Mutating a nanobody against 3-oxoacyl-ACP reductase

The surface this nanobody covers on its target, 3-oxoacyl-ACP reductase from Alteromonadales, is one face of a helix and the loop just after it. Two small alanines lie in the middle of the patch, with charged side chains toward either end.

Target sequence: MFKEKVVIVSGCSKGIGLEICQQYLAEGAKVYGIARSSVPEELQSNPNFTWLQGSISDSRFVLDSIATIKARDERIDILVNNAGINHDSLIQLMALEDWQKVLTTNLKGTFNLCQQVLPIFKAQQFGRIINMVSKSGVVGREGQINYATSKGAIIGMTRTIAREYGKDNILCNAVAPGLIETQMVDSAEQSIVAPIIDCTSVRRMGQCSEVARTVLHLTSDAPNYQNGEVIHLDGGFLI

Starting nanobody: EVQLVESGGGVVQPGGSLRLSCVASRILVEDNTMAWYRQTPGNQRDWLATITRSGTLSYADSVKGRFTVSRDNAKNTVYLQMNSLRPEDTALYYCRDVNDNYWGQGTLVTVSS

Modelled complex:
């Protein structure tokens, strides 16, 4: 369904980002994955996958990455902003450095990629942007003032891009996953996650494949009437 | 008007080396992303290598380890050093200013015994 599409996925090394890359590749897309340090062998062995090693917070790296994609493939169709970090602490204990690191990676990094792809999308009269956010960015979370601020700001960015570029066939939506199983949960983590699972109506963690399926759906060629939305994927958490 | 002039092509035996040059006018190679391509008759141009404004290098798998892109900003020139040449490297080689979408006219490389 995505044959000939050129896709950028940030934060591609594990979890949701890895699964998103794999599903796009399975649908015939060319995928450029951004990760700082490593990429799994199953991605590196795919001839349609290219690793761009670097940080999205580095504006020069992003500029160079976009120029390289243009040189190689002449177009960019889809941007999935999935890279992000957290450094949780209560506000009175939070080091300024941890505040800055989270905003720089999550917010500035998302801005950097959007800034570079939007002129290309406009010239093409086609583009799809998915910004991975979280429930924390919508409702807040104790101990996550930096992370929640960054994800809330990205929601504002999502709506602004959708408003400004919708007439150019450019759609921008955010996806807010709930509790997603990205790695094995040990016994200590089980005591933390079990109450959260009990607050879901489906009574389970979500899977990375379920998140990726939604991302692929929202980025298809099919006519879409969802633009500027925050799509919650949380298993009916506290409804 | 931007002009890109490739040179350095010629006939070489398998296993040999050539260095291609691309001299630019009306742009600075240091301010642009520059790339090398090649084309065989009846086929589309194949991307080979890129050097970005910041100097980041990237290569197609078919030439990685054998070809090296570089530039000399004082001479406003981009180079493609081609080593361990094979008969399948026979092609017309092009330099491109990716930012402004200008192409050179090409220089022919023939690899034969």
């Amino acid at each position: 369904m995505f044959k000939e599409k050129v896709v950028i996925v940030s934060g591609c090394s594990k979890g949701i980002g890895l699964e998103i890359c794999q599903q796009y590749l399975a649908e015939g897309a060319k995928v450029y994955g951004i990760a700082r340090s490593s990429v799994p062998e199953e991605l590196q062995s795919n001839p349609n996958f290219t690793w761009l090693q670097g940080s999205i917070s580095d504006s020069r790296f992003v500029l160079d990455s976009i120029a390289t994609i243009k040189a190689r493939d002449e177009r960019i169709d889809i941007l999935v902003n999935n890279a992000g970090i957290n450094h949780d602490s209560l506000i009175q204990l939070m080091a300024l450095e941890d505040w800055q690191k989270v905003l720089t990676t999550n917010l500035k990094g998302t801005f950097n990629l959007c800034q570079q792809v939007l002129p290309i999308f406009k010239a093409q009269q086609f583009g799809r942007i998915i910004n991975m956010v979280s429930k924390s960015g919508v409702v807040g979370r104790e101990g996550q003032i930096n992370y929640a601020t960054s994800k809330g700001a990205i929601i504002g960015m999502t709506r602004t891009i959708a408003r400004e570029y919708g007439k150019d066939n450019i759609l921008c939506n955010a996806v807010a996953p709930g509790l997603i199983e990205t790695q094995m949960v040990d016994s200590a983590e089980q005591s933390i996650v079990a109450p959260i699972i009990d607050c879901t109506s489906v009574r389970r963690m979500g899977q990375c494949s379920e998140v990726a399926r939604t991302v692929l759906h929202l980025t298809s060629d099919a006519p879409n009437y969802q633009n500027g939305e925050v799509i919650h994927l949380d298993g009916g958490f506290l409804i | 008007e931007v002009q890109l002039v490739e040179s350095g092509g010629g006939v070489v035996q398998p296993g040999g080396s050539l260095r291609l040059s691309c001299v630019a006018s009306r742009i600075l190679v240091e301010d642009n992303t520059m790339a090398w391509y090649r084309q065989t008759p009846g086929n589309q141009r194949d991307w080979l290598a890129t050097i970005t404004r910041s100097g980041t290098l990237s290569y197609a798998d078919s030439v990685k380890g054998r070809f090296t892109v570089s530039r000399d900003n004082a001479k406003n020139t981009v180079y493609l050093q081609m080593n361990s040449l094979r008969p399948e490297d026979t092609a017309l080689y092009y330099c491109r200013d990716v930012n402004d979408n200008y192409w050179g006219q090409g220089t022919l490389v023939t690899v034969s015994s």

Residues are numbered sequentially along each chain, without an antibody numbering scheme. All structures and outcomes here are computed predictions, and none has been checked by experiment.

The target helix presents Arg60, Leu63, Asp64, Ala67, Thr68, Lys70, Ala71 and Arg72, and the loop adds Glu74. At the start, the binder's CDR2 residues Thr52, Ser54 and Thr56 all hydrogen-bond to target Asp64. Binder Thr33 in CDR1 rests on target Ala67, and Val98 in CDR3 on target Ala71. From the binder's framework, Tyr37 hydrogen-bonds to the backbone of target Ala71, while Trp47 covers target Ala71 and Arg72. Each mutant is compared with the parent sequence, meaning the best design so far.

Against the target, the R96E mutant is predicted to perform far worse than the parent sequence. Binder Arg96, in CDR3, forms a salt bridge with target Glu74, and with glutamate in its place the nanobody has no reliable placement. The likely reason is that an attraction becomes a repulsion between two carboxylates. Arg96 stays.

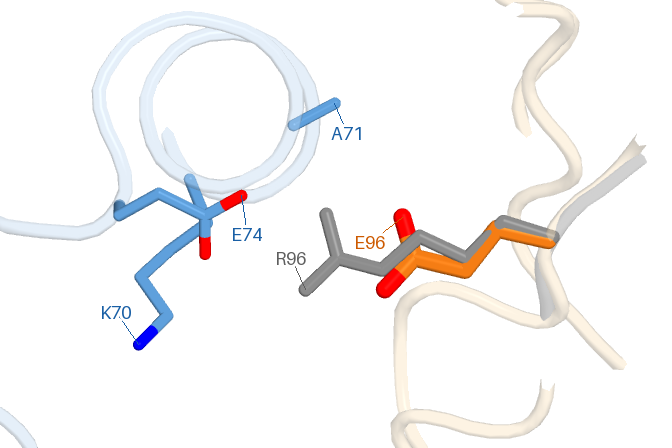
R96E laid onto the parent's pose, with the old side chain in gray, the new one in orange, and target Lys70, Ala71 and Glu74 in blue. Each close-up shows one of several predicted models, with close polar atoms joined by dashes; the text goes by what most predictions agree on, which may be fewer bonds.

The thing to know about S54A with T56I is that the pair is expected to weaken the interaction. Both CDR2 positions lose a hydroxyl that bonds to target Asp64. Binder Ala54 only grazes that aspartate and gives up the serine's contact with target Arg60, while Ile56 finds no lasting partner. Binder Tyr37 gains packing against target Ala71, apparently too little to compensate. The two mutations cannot be judged separately, and neither is kept.

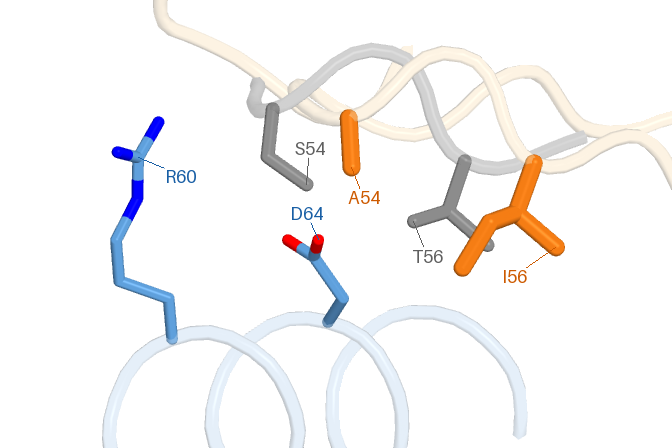
S54A and T56I beside target Arg60 and Asp64.

Assuming the binder acquires T52E and T56Y, the modelled complex will be far less stable. Both threonines hydrogen-bond to target Asp64 in the parent sequence, and the mutant settles into no convincing binding mode. A glutamate could repel the aspartate and a tyrosine could crowd CDR2, so either or both may be responsible. The threonines remain.

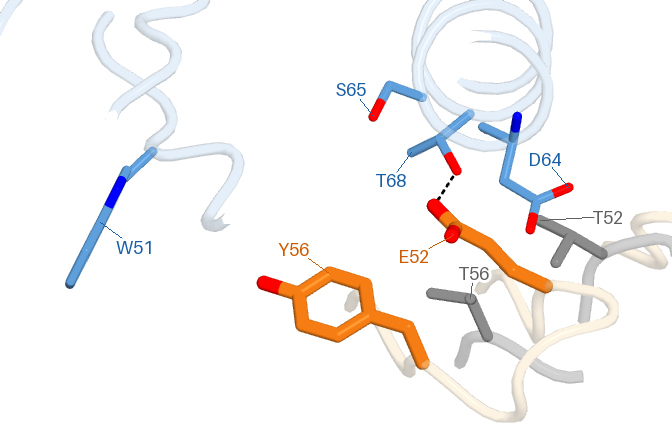
T52E and T56Y with target Trp51, Asp64, Ser65 and Thr68.

Predicted binding for S54K: likely far worse than that of the parent sequence. Binder Ser54 lies against target Arg60 while bonding to Asp64, and the lysine mutant cannot be placed with confidence. Lysine could in principle pair with the aspartate, but it is long and brings positive charge near the arginine. This spot seems to suit a small hydroxyl, and serine stays.

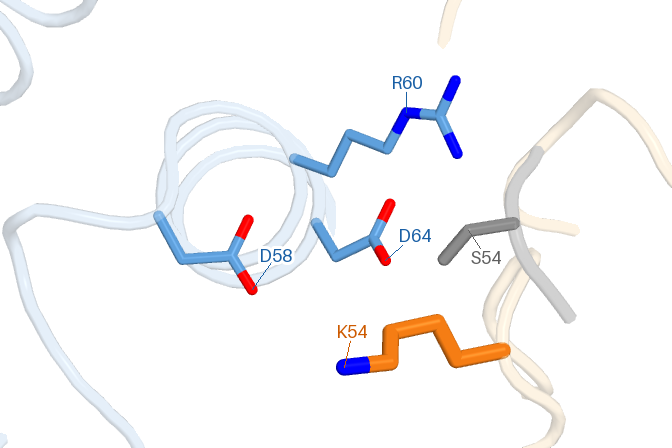
S54K with target Asp58, Arg60 and Asp64.

Flag on N101D: predicted affinity gain. Binder Asn101, in CDR3, has no consistent contact, whereas aspartate just reaches target Lys70, so a loose charge attraction may be helping. Elsewhere, binder Val98 picks up target Ala67, and binder Arg53 comes close to the like-charged target Arg60. Binder Ser54 stops leaning on that arginine, and Thr56 loses its bond to target Asp64. These mixed changes only partly explain the gain. N101D enters the parent sequence.

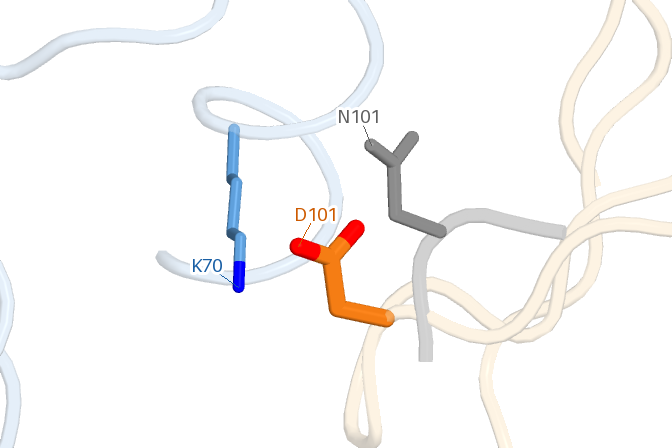
N101D and target Lys70.

The way I read the prediction, R53T is a gain for binding. Binder Arg53, in CDR2, rests against target Leu63 but holds its positive charge near target Arg60. Threonine instead hydrogen-bonds to target Arg60 and Asp64, and adds packing and a backbone hydrogen bond with the aspartate. Binder Ser54 gains a backbone bond to the same residue. Trading repulsion for short polar contacts plausibly accounts for the improvement, and R53T is carried forward.

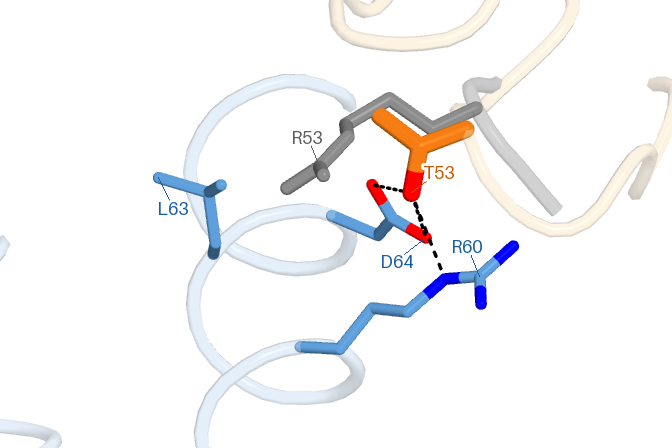
R53T with target Arg60, Leu63 and Asp64.

Against the target, the V98L mutant is computed to do far worse than the parent sequence. Binder Val98 sits on target Ala67, Lys70 and Ala71 at the centre of the patch, and leucine leaves no dependable pose. Alanines let a partner come very close to the helix, so there may be no room for a longer side chain. Valine is retained.

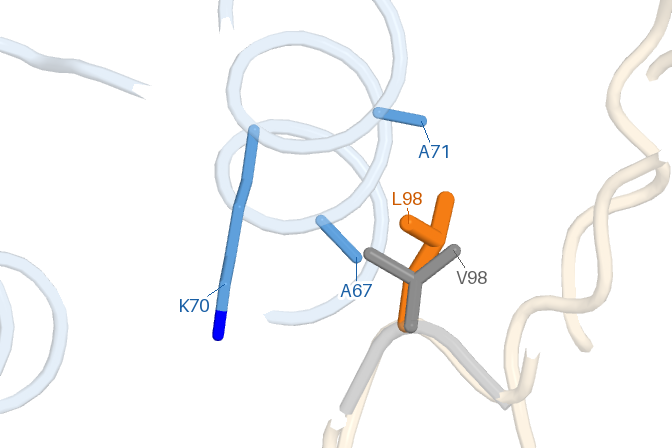
V98L laid onto the parent's pose, with target Ala67, Lys70 and Ala71.

The thing to know about R96Y with V98A is that together they greatly weaken the predicted interaction. Binder Arg96 bridges to target Glu74, despite the nearby positive charge of target Lys70, and Val98 covers the central alanines. The mutant has no well-defined position on the target. Tyrosine cannot form the salt bridge and alanine offers less packing surface, though their shares of the loss are unknown. Both are dropped.

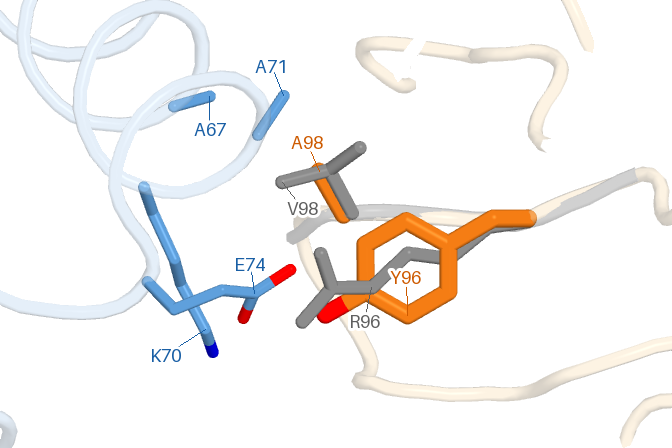
R96Y and V98A laid onto the parent's pose, with target Ala67, Lys70, Ala71 and Glu74.

Assuming the binder acquires N99I, the complex is expected to be about as stable as before. Binder Asn99, in CDR3, only brushes target Leu63 and Ala67. Isoleucine packs against that alanine and makes a backbone hydrogen bond with target Lys70. The contacts do not explain why this brings no advantage, and the parent sequence is unchanged.

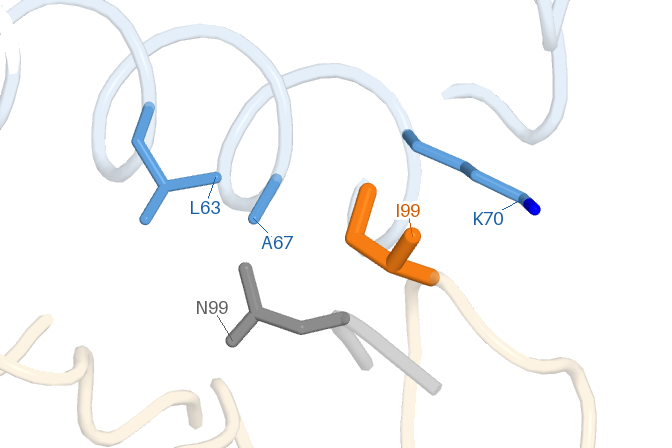
N99I with target Leu63, Ala67 and Lys70.

Predicted binding for T53E: likely far worse than that of the parent sequence. Binder Thr53 bonds to target Arg60 and Asp64, while glutamate holds on to neither. Binder Ser54 loses its backbone bond to the aspartate, and Val98 slips off target Ala67. The earlier contacts of binder Ser54 with target Arg60 and of Thr56 with target Asp64 return. Glutamate is probably too long here, or repelled by the aspartate, so threonine stays.

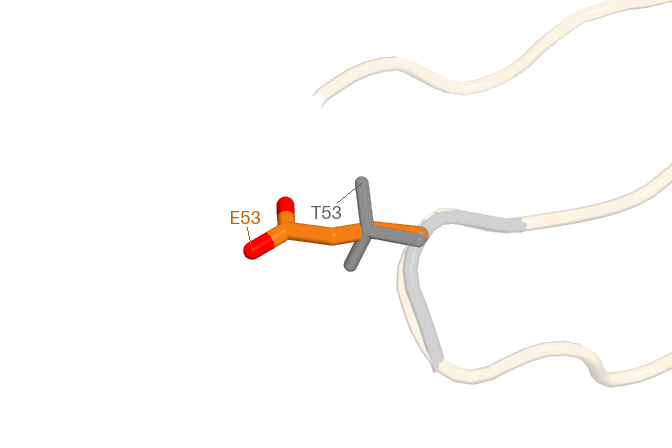
T53E, with the parent binder laid onto the mutant's pose.

Flag on S58L with V98F: a large predicted affinity loss. Binder Ser58, in CDR2, makes only glancing contact with target Thr68, whereas Val98 is seated on target Ala67, Lys70 and Ala71. No trustworthy arrangement emerges for the mutant. An oversized phenylalanine would agree with the V98L result, although Leu58 may contribute too. Neither mutation is kept.

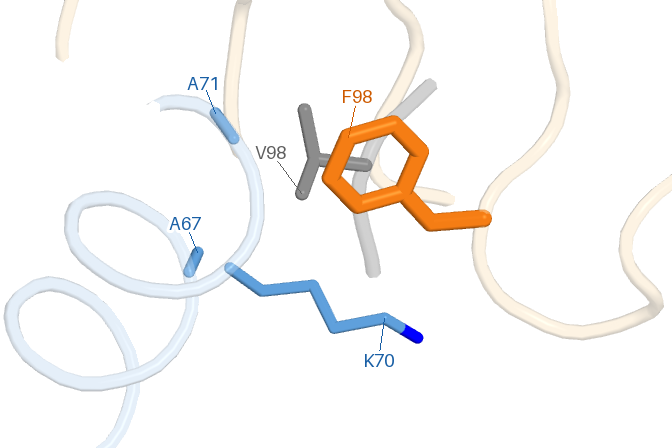
V98F with target Ala67, Lys70 and Ala71.

The way I see it, T50V is a non-event for modelled binding. At this CDR2 position, threonine and valine both lightly touch target Thr68 and Ala71. They have nearly the same shape, and the hydroxyl makes no bond to the target, which may be why a methyl serves equally well. The parent sequence keeps Thr50.

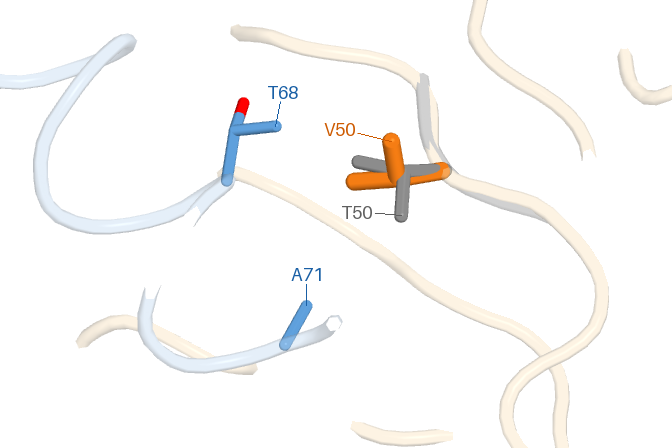
T50V with target Thr68 and Ala71.

Against the target, the mutant carrying T33N and D101Q is predicted to fare far worse than the parent sequence. Binder Asn33 still rests on target Ala67, but Gln101 lacks both the aspartate's charge and its light contact with target Lys70. Binder Thr53 also loses its hydrogen bonds to target Arg60 and Asp64. Binder Trp47, Ser54 and Thr56 gain contacts with target Thr68, Arg60 and Asp64, respectively. This suggests a shift in pose that cannot be assigned to either mutation alone, and both are discarded.

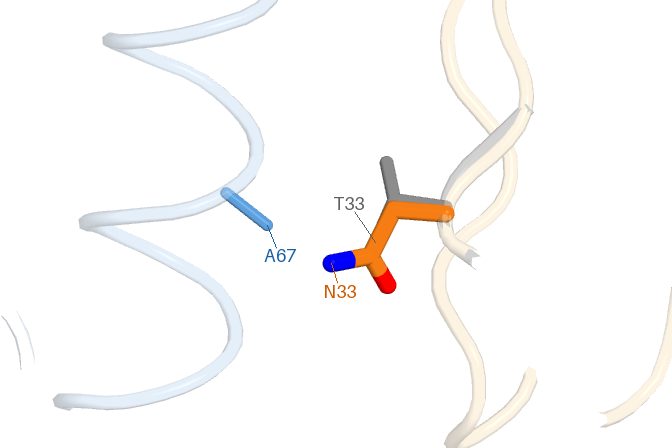
T33N and target Ala67, with the parent binder laid onto the mutant's pose.

The thing to know about T33V with N99I is that the pair strengthens the predicted interaction. Binder Val33 keeps the threonine's contact with target Ala67 and adds packing against Asp64. Binder Ile99 lies against target Leu63, which asparagine only brushes. Better nonpolar coverage of the helix is a plausible cause. Since N99I alone is neutral, T33V appears necessary for the gain, either by itself or in cooperation with isoleucine. Both are kept.

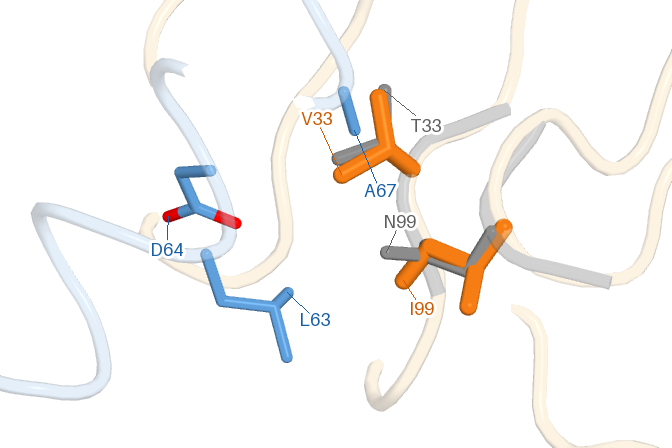
T33V and N99I with target Leu63, Asp64 and Ala67.

The mutant that adds T33V and N99I is the best design overall. It carries T33V, R53T, N99I and N101D, has a confidently modelled interface, and is predicted to bind far better than the starting nanobody.

Final sequence: EVQLVESGGGVVQPGGSLRLSCVASRILVEDNVMAWYRQTPGNQRDWLATITTSGTLSYADSVKGRFTVSRDNAKNTVYLQMNSLRPEDTALYYCRDVIDDYWGQGTLVTVSS

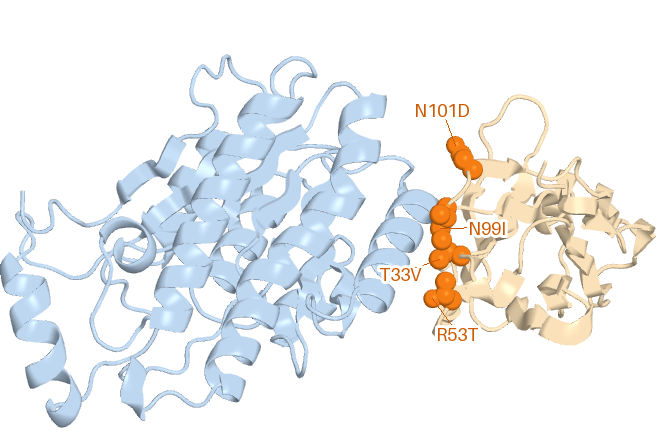
The whole final complex, with the target in pale blue, the binder in pale orange, and side chains that differ from the start as orange spheres.

Around target Arg60 and Asp64, the predictions favor small hydroxyl side chains at binder positions 52, 53 and 54, while the hydrogen bond from Thr56 appears dispensable. Over the target's central alanines they favor compact valines at binder positions 33 and 98, with Ile99 against target Leu63. Framework Tyr37 and Trp47 hold target Ala71, though neither is varied here. At the far end, the preferred charges are binder Arg96 opposite target Glu74 and binder Asp101 near target Lys70. The predictions argue against long charged side chains at binder positions 52 to 54, anything bulkier than valine at 98, and reversing the charge at 96.